Designing a minibinder against a bacterial DNA gyrase inhibitor

The target is a DNA gyrase inhibitor from Enterobacteriaceae, or possibly one domain of it.

Target sequence: MKYQIEHYPGSSVVGFHKVGPWELTVQEGFEQLAAWVKRQDIHSGQWMAIYYDDPQVIPPEKLRCDTVITVARSFQLPEPDSGVIKTTVAAGEYAVARARVDDENFAKPWMQFFASLQDEQTWQPTGKPCFEHYLNEGSECGVWEFDMYVPVERQ

Starting binder, 75 residues: MTREELIIEMVKLMLEIMGIDDEKVYNFLYKQFSQLFENNEEAFYRLPGFTEEELKAYLKSYARNMGYMGFKRKR

Predicted starting complex, target first:
């Protein structure tokens, strides 16, 4: 899989923190985010899914993710809503690869990406959160285009 | 069944489940499952008792949480 090393400047984001199997919580989180964004009349920002855990060692019921949209650093949450959070996606060095999924096989591009990083042996994952940065609103068309971000360091 | 034999079987089943025919993915999964057993030795003792169907179900769950990200397709 082709990938680039990029310096990510960081982002301020708002959305929902989810705990549980990612196959369930990511969809639930984005549905919740979509409803909230519509209610707040927000029309811009980039959608992201942030993955905080290693599923090899963390059982499915304890997996953590955030489903979020980018906002200005000065953005303030409009109400004391216990479900909505504001947080930061860390700046740093990331390996970045583009995926296009039209068969619901989201695991395949991620597996190919990690396999390529391991095979090249130049860059290794740091274990900090990975994320997806969506390029389109694929939920309506069944085709998902996104960039995969893996925080890395030189081996 | 040895640890190495179990790891190889798990890699082959995972590649089948995911529809991947890629030597780099084979090598990646081999390392991942090797590390799984280093970090959770009890898993090594439980899994040899699984039928093929039980092992496939375990691996499908593993795959879904390793890379099943984003929205489900709508009809």
């Amino acid at each position: 899989m082709k990938y680039q090393i990029e310096h990510y400047p960081g982002s301020s984001v708002v959305g929902f923190h989810k705990v549980g199997p990612w196959e369930l919580t990511v969809q639930e989180g984005f549905e919740q985010l979509a409803a909230w964004v519509k209610r707040q009349d927000i029309h811009s920002g980039q959608w992201m899914a942030i993955y905080y855990d290693d599923p090899q060692v963390i059982p499915p019921e304890k997996l953590r993710c955030d489903t979020v949209i980018t906002v200005a650093r000065s953005f303030q949450l409009p109400e004391p809503d216990s479900g909505v959070i504001k947080t930061t996606v860390a700046a740093g060095e990331y390996a970045v690869a583009r995926a296009r999924v039209d068969d619901e096989n989201f695991a395949k591009p991620w597996m190919q990406f990690f396999a390529s990083l391991q095979d090249e042996q130049t860059w290794q994952p740091t274990g900090k959160p990975c994320f997806e940065h969506y390029l389109n609103e694929g939920s309506e068309c069944g085709v998902w285009e996104f960039d995969m971000y893996v925080p890395v360091e030189r081996q | 069944m040895t640890r190495e034999e179990l790891i190889i079987e798990m890699v082959k089943l995972m590649l089948e489940i995911m529809g991947i025919d890629d030597e780099k993915v084979y090598n990646f999964l081999y390392k991942q499952f090797s590390q799984l057993f280093e970090n959770n030795e009890e898993a090594f003792y439980r899994l040899p008792g699984f039928t093929e169907e039980e092992l496939k179900a375990y691996l499908k769950s593993y795959a879904r949480n390793m890379g099943y990200m984003g929205f489900k397709r709508k009809r």

The target's site includes two helical stretches, W22 to F30 and F106 to D119, with strand residues such as Y51 and E132 and a loop around Q56. All structures and outcomes here come from computation, not from experiment. Each design is compared with the best design so far, and its replacements carry forward only if computed binding goes up.

Problem: What happens with binder replacements M18I, in helix 1, and D22S, in the following loop?

Solution: Computed binding holds steady. Isoleucine keeps the backbone hydrogen bond to target N105 and the contact with M111, though it loses A107. Binder D22 only grazed target Q112, leaving little to lose.

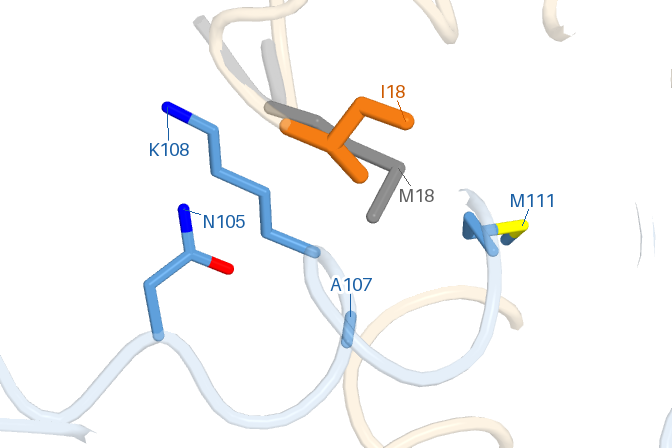
M18I near target N105, A107 and M111, with the old side chain gray, the new one orange and target residues blue. These views use one predicted model apiece and draw its polar contacts as dashes; only those that persist from model to model count as bonds in the text.

Problem: Does F71L, in the binder's tail after helix 4, make a difference?

Solution: Computed binding stays level. Phenylalanine lay against target F30 and W144, whereas leucine meets F106. The tail also gains backbone hydrogen bonds to target Y51 and E132, which may offset the lost aromatic packing.

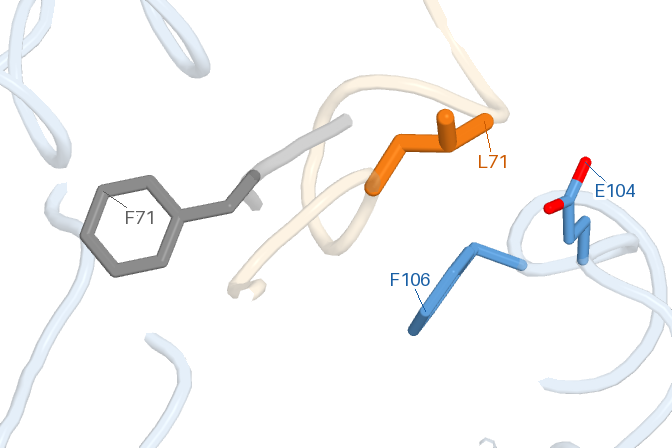
F71L near target E104 and F106, with the old binder overlaid on the new pose.

Problem: How does the binder fare with R64Y in helix 4 and Y68R in the tail?

Solution: There is no clear change in computed binding. Tyrosine 64 still touches target E23 but cannot form arginine's salt bridge. Position 68 exchanges packing against target F106 for glancing contacts with W22, V26 and Y51.

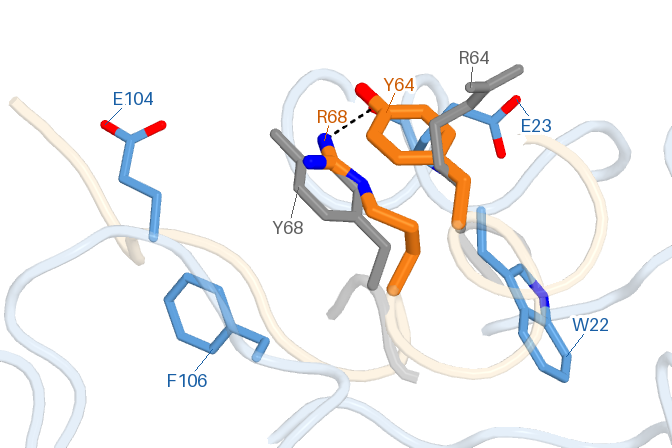
R64Y and Y68R with target W22, E23 and F106.

Problem: What does R64Y do alone?

Solution: Computed binding again stays about the same. Contact with target E23 survives without the salt bridge, suggesting that the charge pair adds little, as is common where water competes for charged groups.

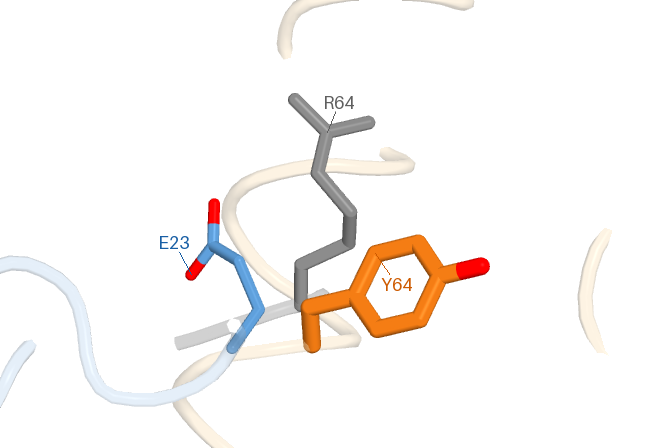
R64Y beside target E23.

Problem: What follows from Y62R in binder helix 4?

Solution: It leaves computed binding much as it was. The ring's contact with target Q56 gives way to hydrogen bonds with the backbone of P55 and I58, apparently an even trade along this loop.

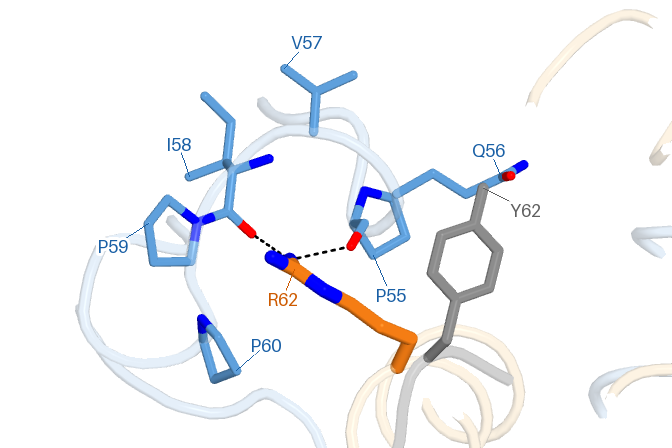
Y62R beside the target loop from P55 to P60.

Problem: What is the effect of I20Y, in the loop after binder helix 1?

Solution: Computed binding goes down sharply. Tyrosine keeps isoleucine's contact with target K108 and adds Q112, but binder V25 loses target A115. The bulky ring may unsettle neighbouring helix 2.

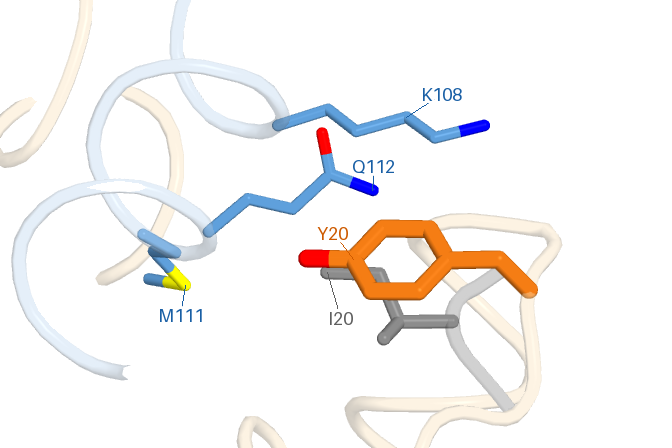
I20Y with target K108, M111 and Q112.

Problem: What comes of pairing G67P and M69F in the binder's tail?

Solution: Computed binding hardly moves. Proline rests against target Y51 and W110, whereas glycine only skimmed the site. Position 69 leaves target Y51, W110 and E132 for A107, so a gain and a loss may cancel.

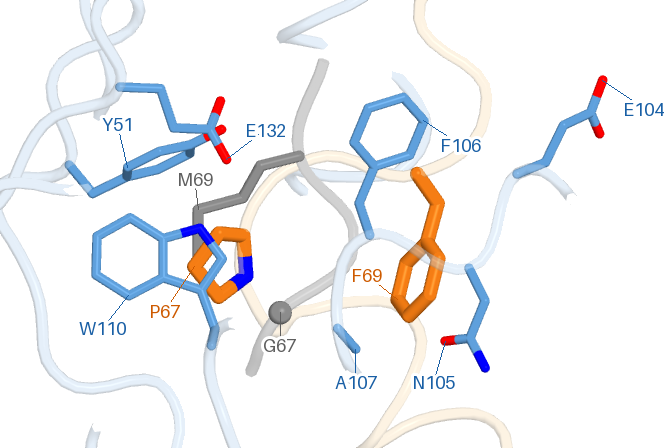
G67P and M69F near target Y51, A107 and W110, with the old binder overlaid on the new pose.

Problem: What if M69G removes that methionine side chain altogether?

Solution: Computed binding remains level. Packing against target Y51, W110 and E132 disappears, but the glycine backbone hydrogen-bonds to Y51. That bond and a new one from binder G19 to target K108 may compensate.

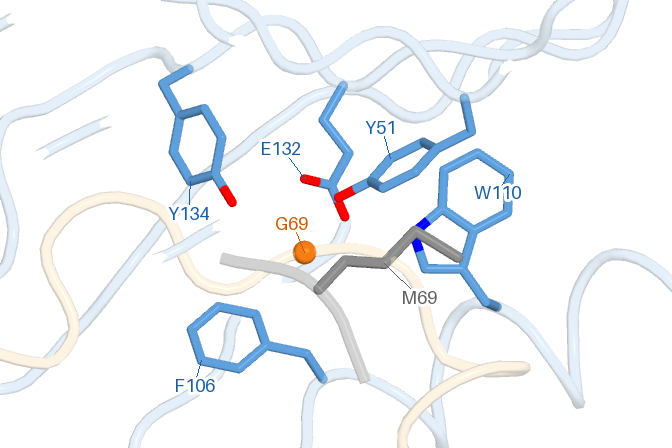
M69G with target Y51, W110 and E132.

Problem: How does glycine fare one position earlier, with Y68G?

Solution: Computed binding goes up, and Y68G carries forward in the best design so far. Tyrosine's contact with target F106 is replaced by a backbone hydrogen bond to Y51. That bond also appeared with F71L and Y62R without benefit, so glycine's freedom to adopt unusual backbone angles may matter too.

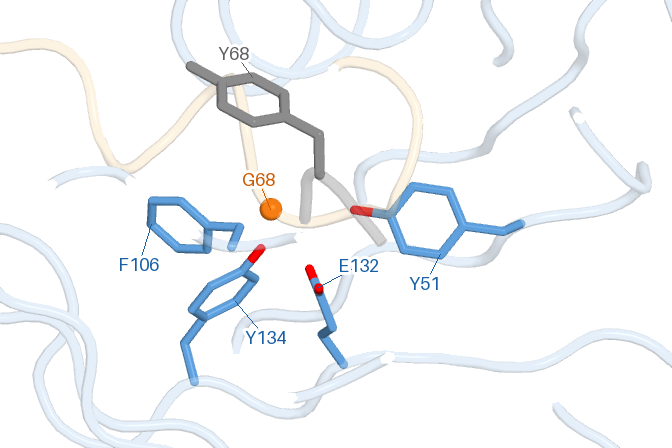
Y68G near target Y51, F106 and E132, with the old binder overlaid on the new pose.

Problem: With G68 in place, what do M18V in helix 1 and G67P in the tail do?

Solution: Together they send computed binding up, and both are kept. Valine, like methionine, touches target M111 and bonds to N105 through its backbone, while binder G19 gains a backbone hydrogen bond to target K108. Proline turns glycine's faint contacts into packing against target W22, Y51 and W110, with a backbone hydrogen bond to W110. Its ring is well suited to aromatic surfaces, but neither replacement is tested alone, so the credit belongs to the pair.

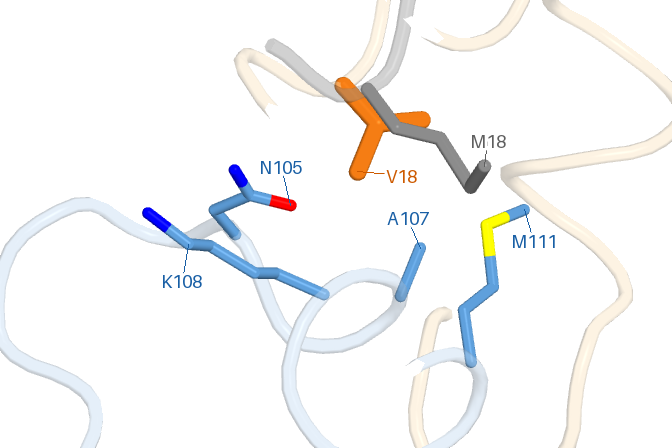
M18V with target N105, K108 and M111.

Problem: How does M69F behave in this altered tail?

Solution: Computed binding is essentially unchanged. Methionine, now lying against target F106 and A107, gives way to a ring that meets W22 and E23. This position seems able to use different patches.

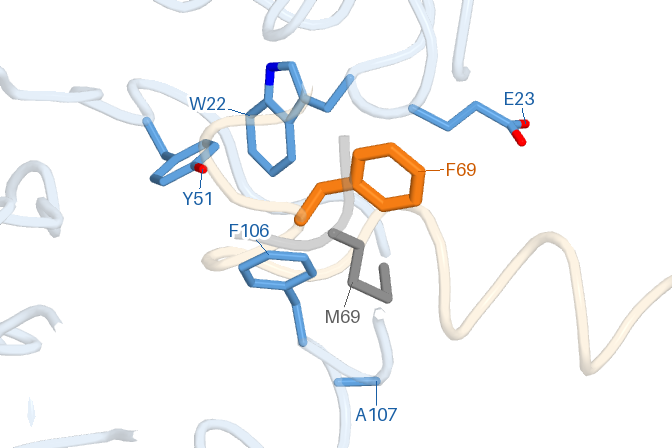
M69F with target W22, E23, F106 and A107.

Problem: What does S61Y do in binder helix 4?

Solution: Computed binding goes down. Serine only brushed target E23; tyrosine reaches P60, while binder R73 loses target W144. Accommodating the ring may shift the tail, though the contacts leave the cause unclear.

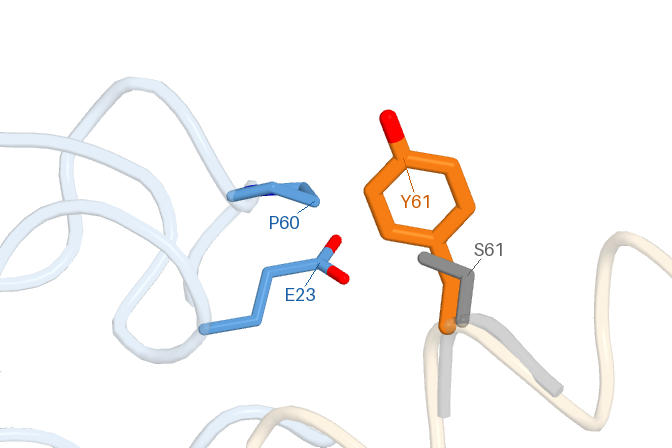
S61Y with target E23 and P60.

Problem: What results from Q35H in binder helix 2 together with P67V in the tail?

Solution: The pair brings computed binding down. Position 35 stays at the fringe of target Q56. Valine still touches target W110 but lacks proline's hydrogen bond to it and its contacts with W22 and Y51. That suggests a poorer fit among the aromatics, although a cost from Q35H cannot be excluded.

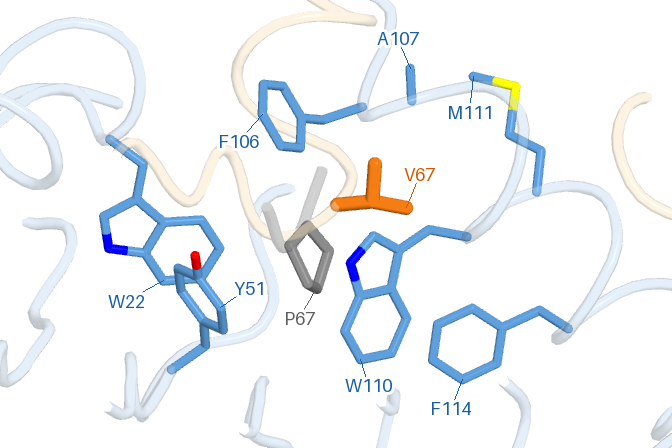
P67V with target W22, Y51 and W110.

Problem: What about A63I in binder helix 4?

Solution: Computed binding goes down here. Isoleucine presses against target M111, which alanine scarcely reached, but binder N65 loses its hydrogen bond to the backbone of target E23. The extra bulk may displace the helix end.

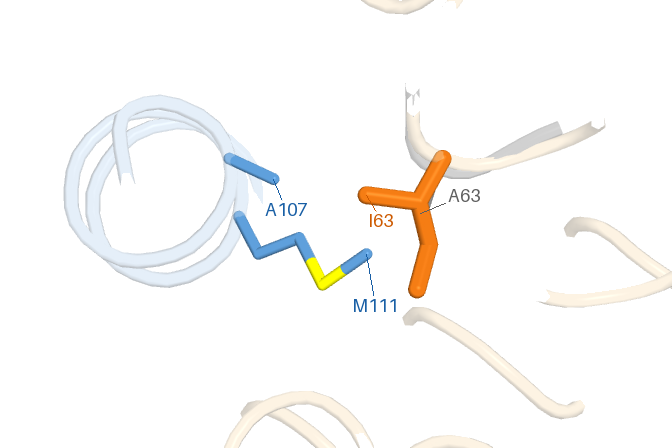
A63I with target A107 and M111.

Problem: How does the same helix respond to Y62L?

Solution: Computed binding holds about even. Leucine cannot make tyrosine's hydrogen bond to target Q56, but it lies against both P55 and Q56, which seems to serve as well.

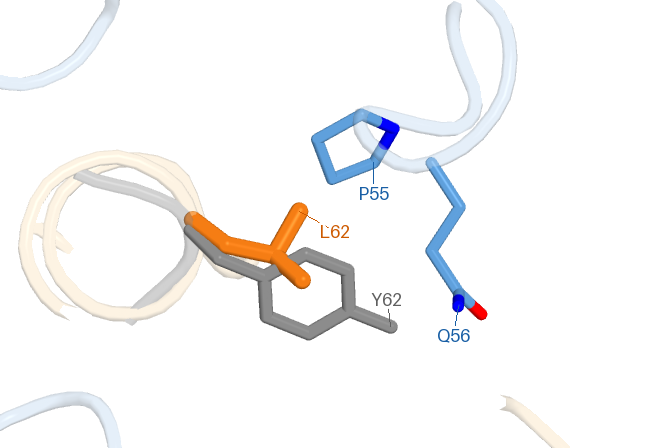
Y62L beside target P55 and Q56.

Problem: What happens with I20R, in the loop after binder helix 1?

Solution: With arginine, computed binding goes down. Isoleucine nestled against target K108 and M111, while arginine hardly reaches K108, perhaps repelled by its like charge. Binder G19 loses its bond to target K108, and binder V25 loses target A115, as it did with tyrosine. Both results suggest that a compact hydrophobic side chain helps seat this region.

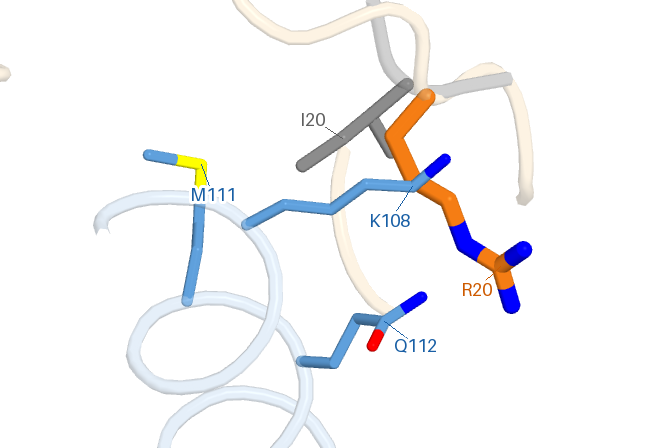
I20R with target K108, M111 and Q112.

The best design overall carries M18V, G67P and Y68G. Its computed binding is far above that of the start, and its interface is predicted with confidence.

Final sequence: MTREELIIEMVKLMLEIVGIDDEKVYNFLYKQFSQLFENNEEAFYRLPGFTEEELKAYLKSYARNMPGMGFKRKR

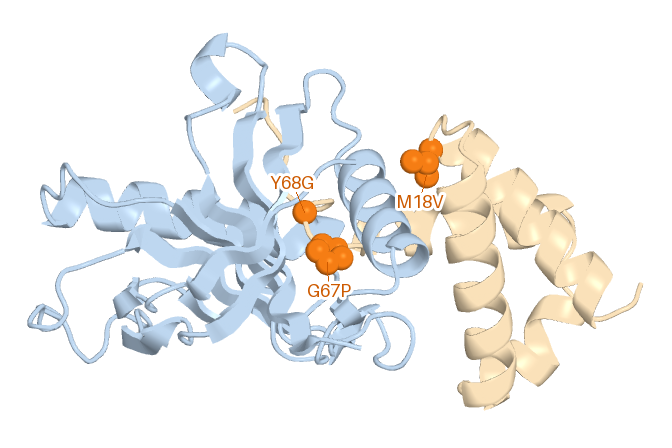
The final complex, with the target pale blue, the binder pale orange and the side chains that differ from the start as orange spheres.

The predictions favor a binder that covers the target helix around M111 and A115 with hydrophobic side chains, here M14, V18, I20, V25, F28, L29 and M66. In the tail, they favor proline at 67 against target W22, Y51 and W110, followed by a glycine whose backbone bonds to Y51 and E132. Polar contacts complete the modelled interface, from binder K24 to target D119, Q32 to Q56, and N65 to the backbone of W22 and E23, though those binder positions are never varied.

Binder positions 62, 64, 69 and 71 tolerate the replacements tried. The predictions disfavor tyrosine or arginine at 20, tyrosine at 61, isoleucine at 63, and valine at 67 when paired with Q35H. Keeping 20 compact and hydrophobic, and 61 and 63 small, is expected to serve better than adding bulk that gains a local contact while another is lost elsewhere.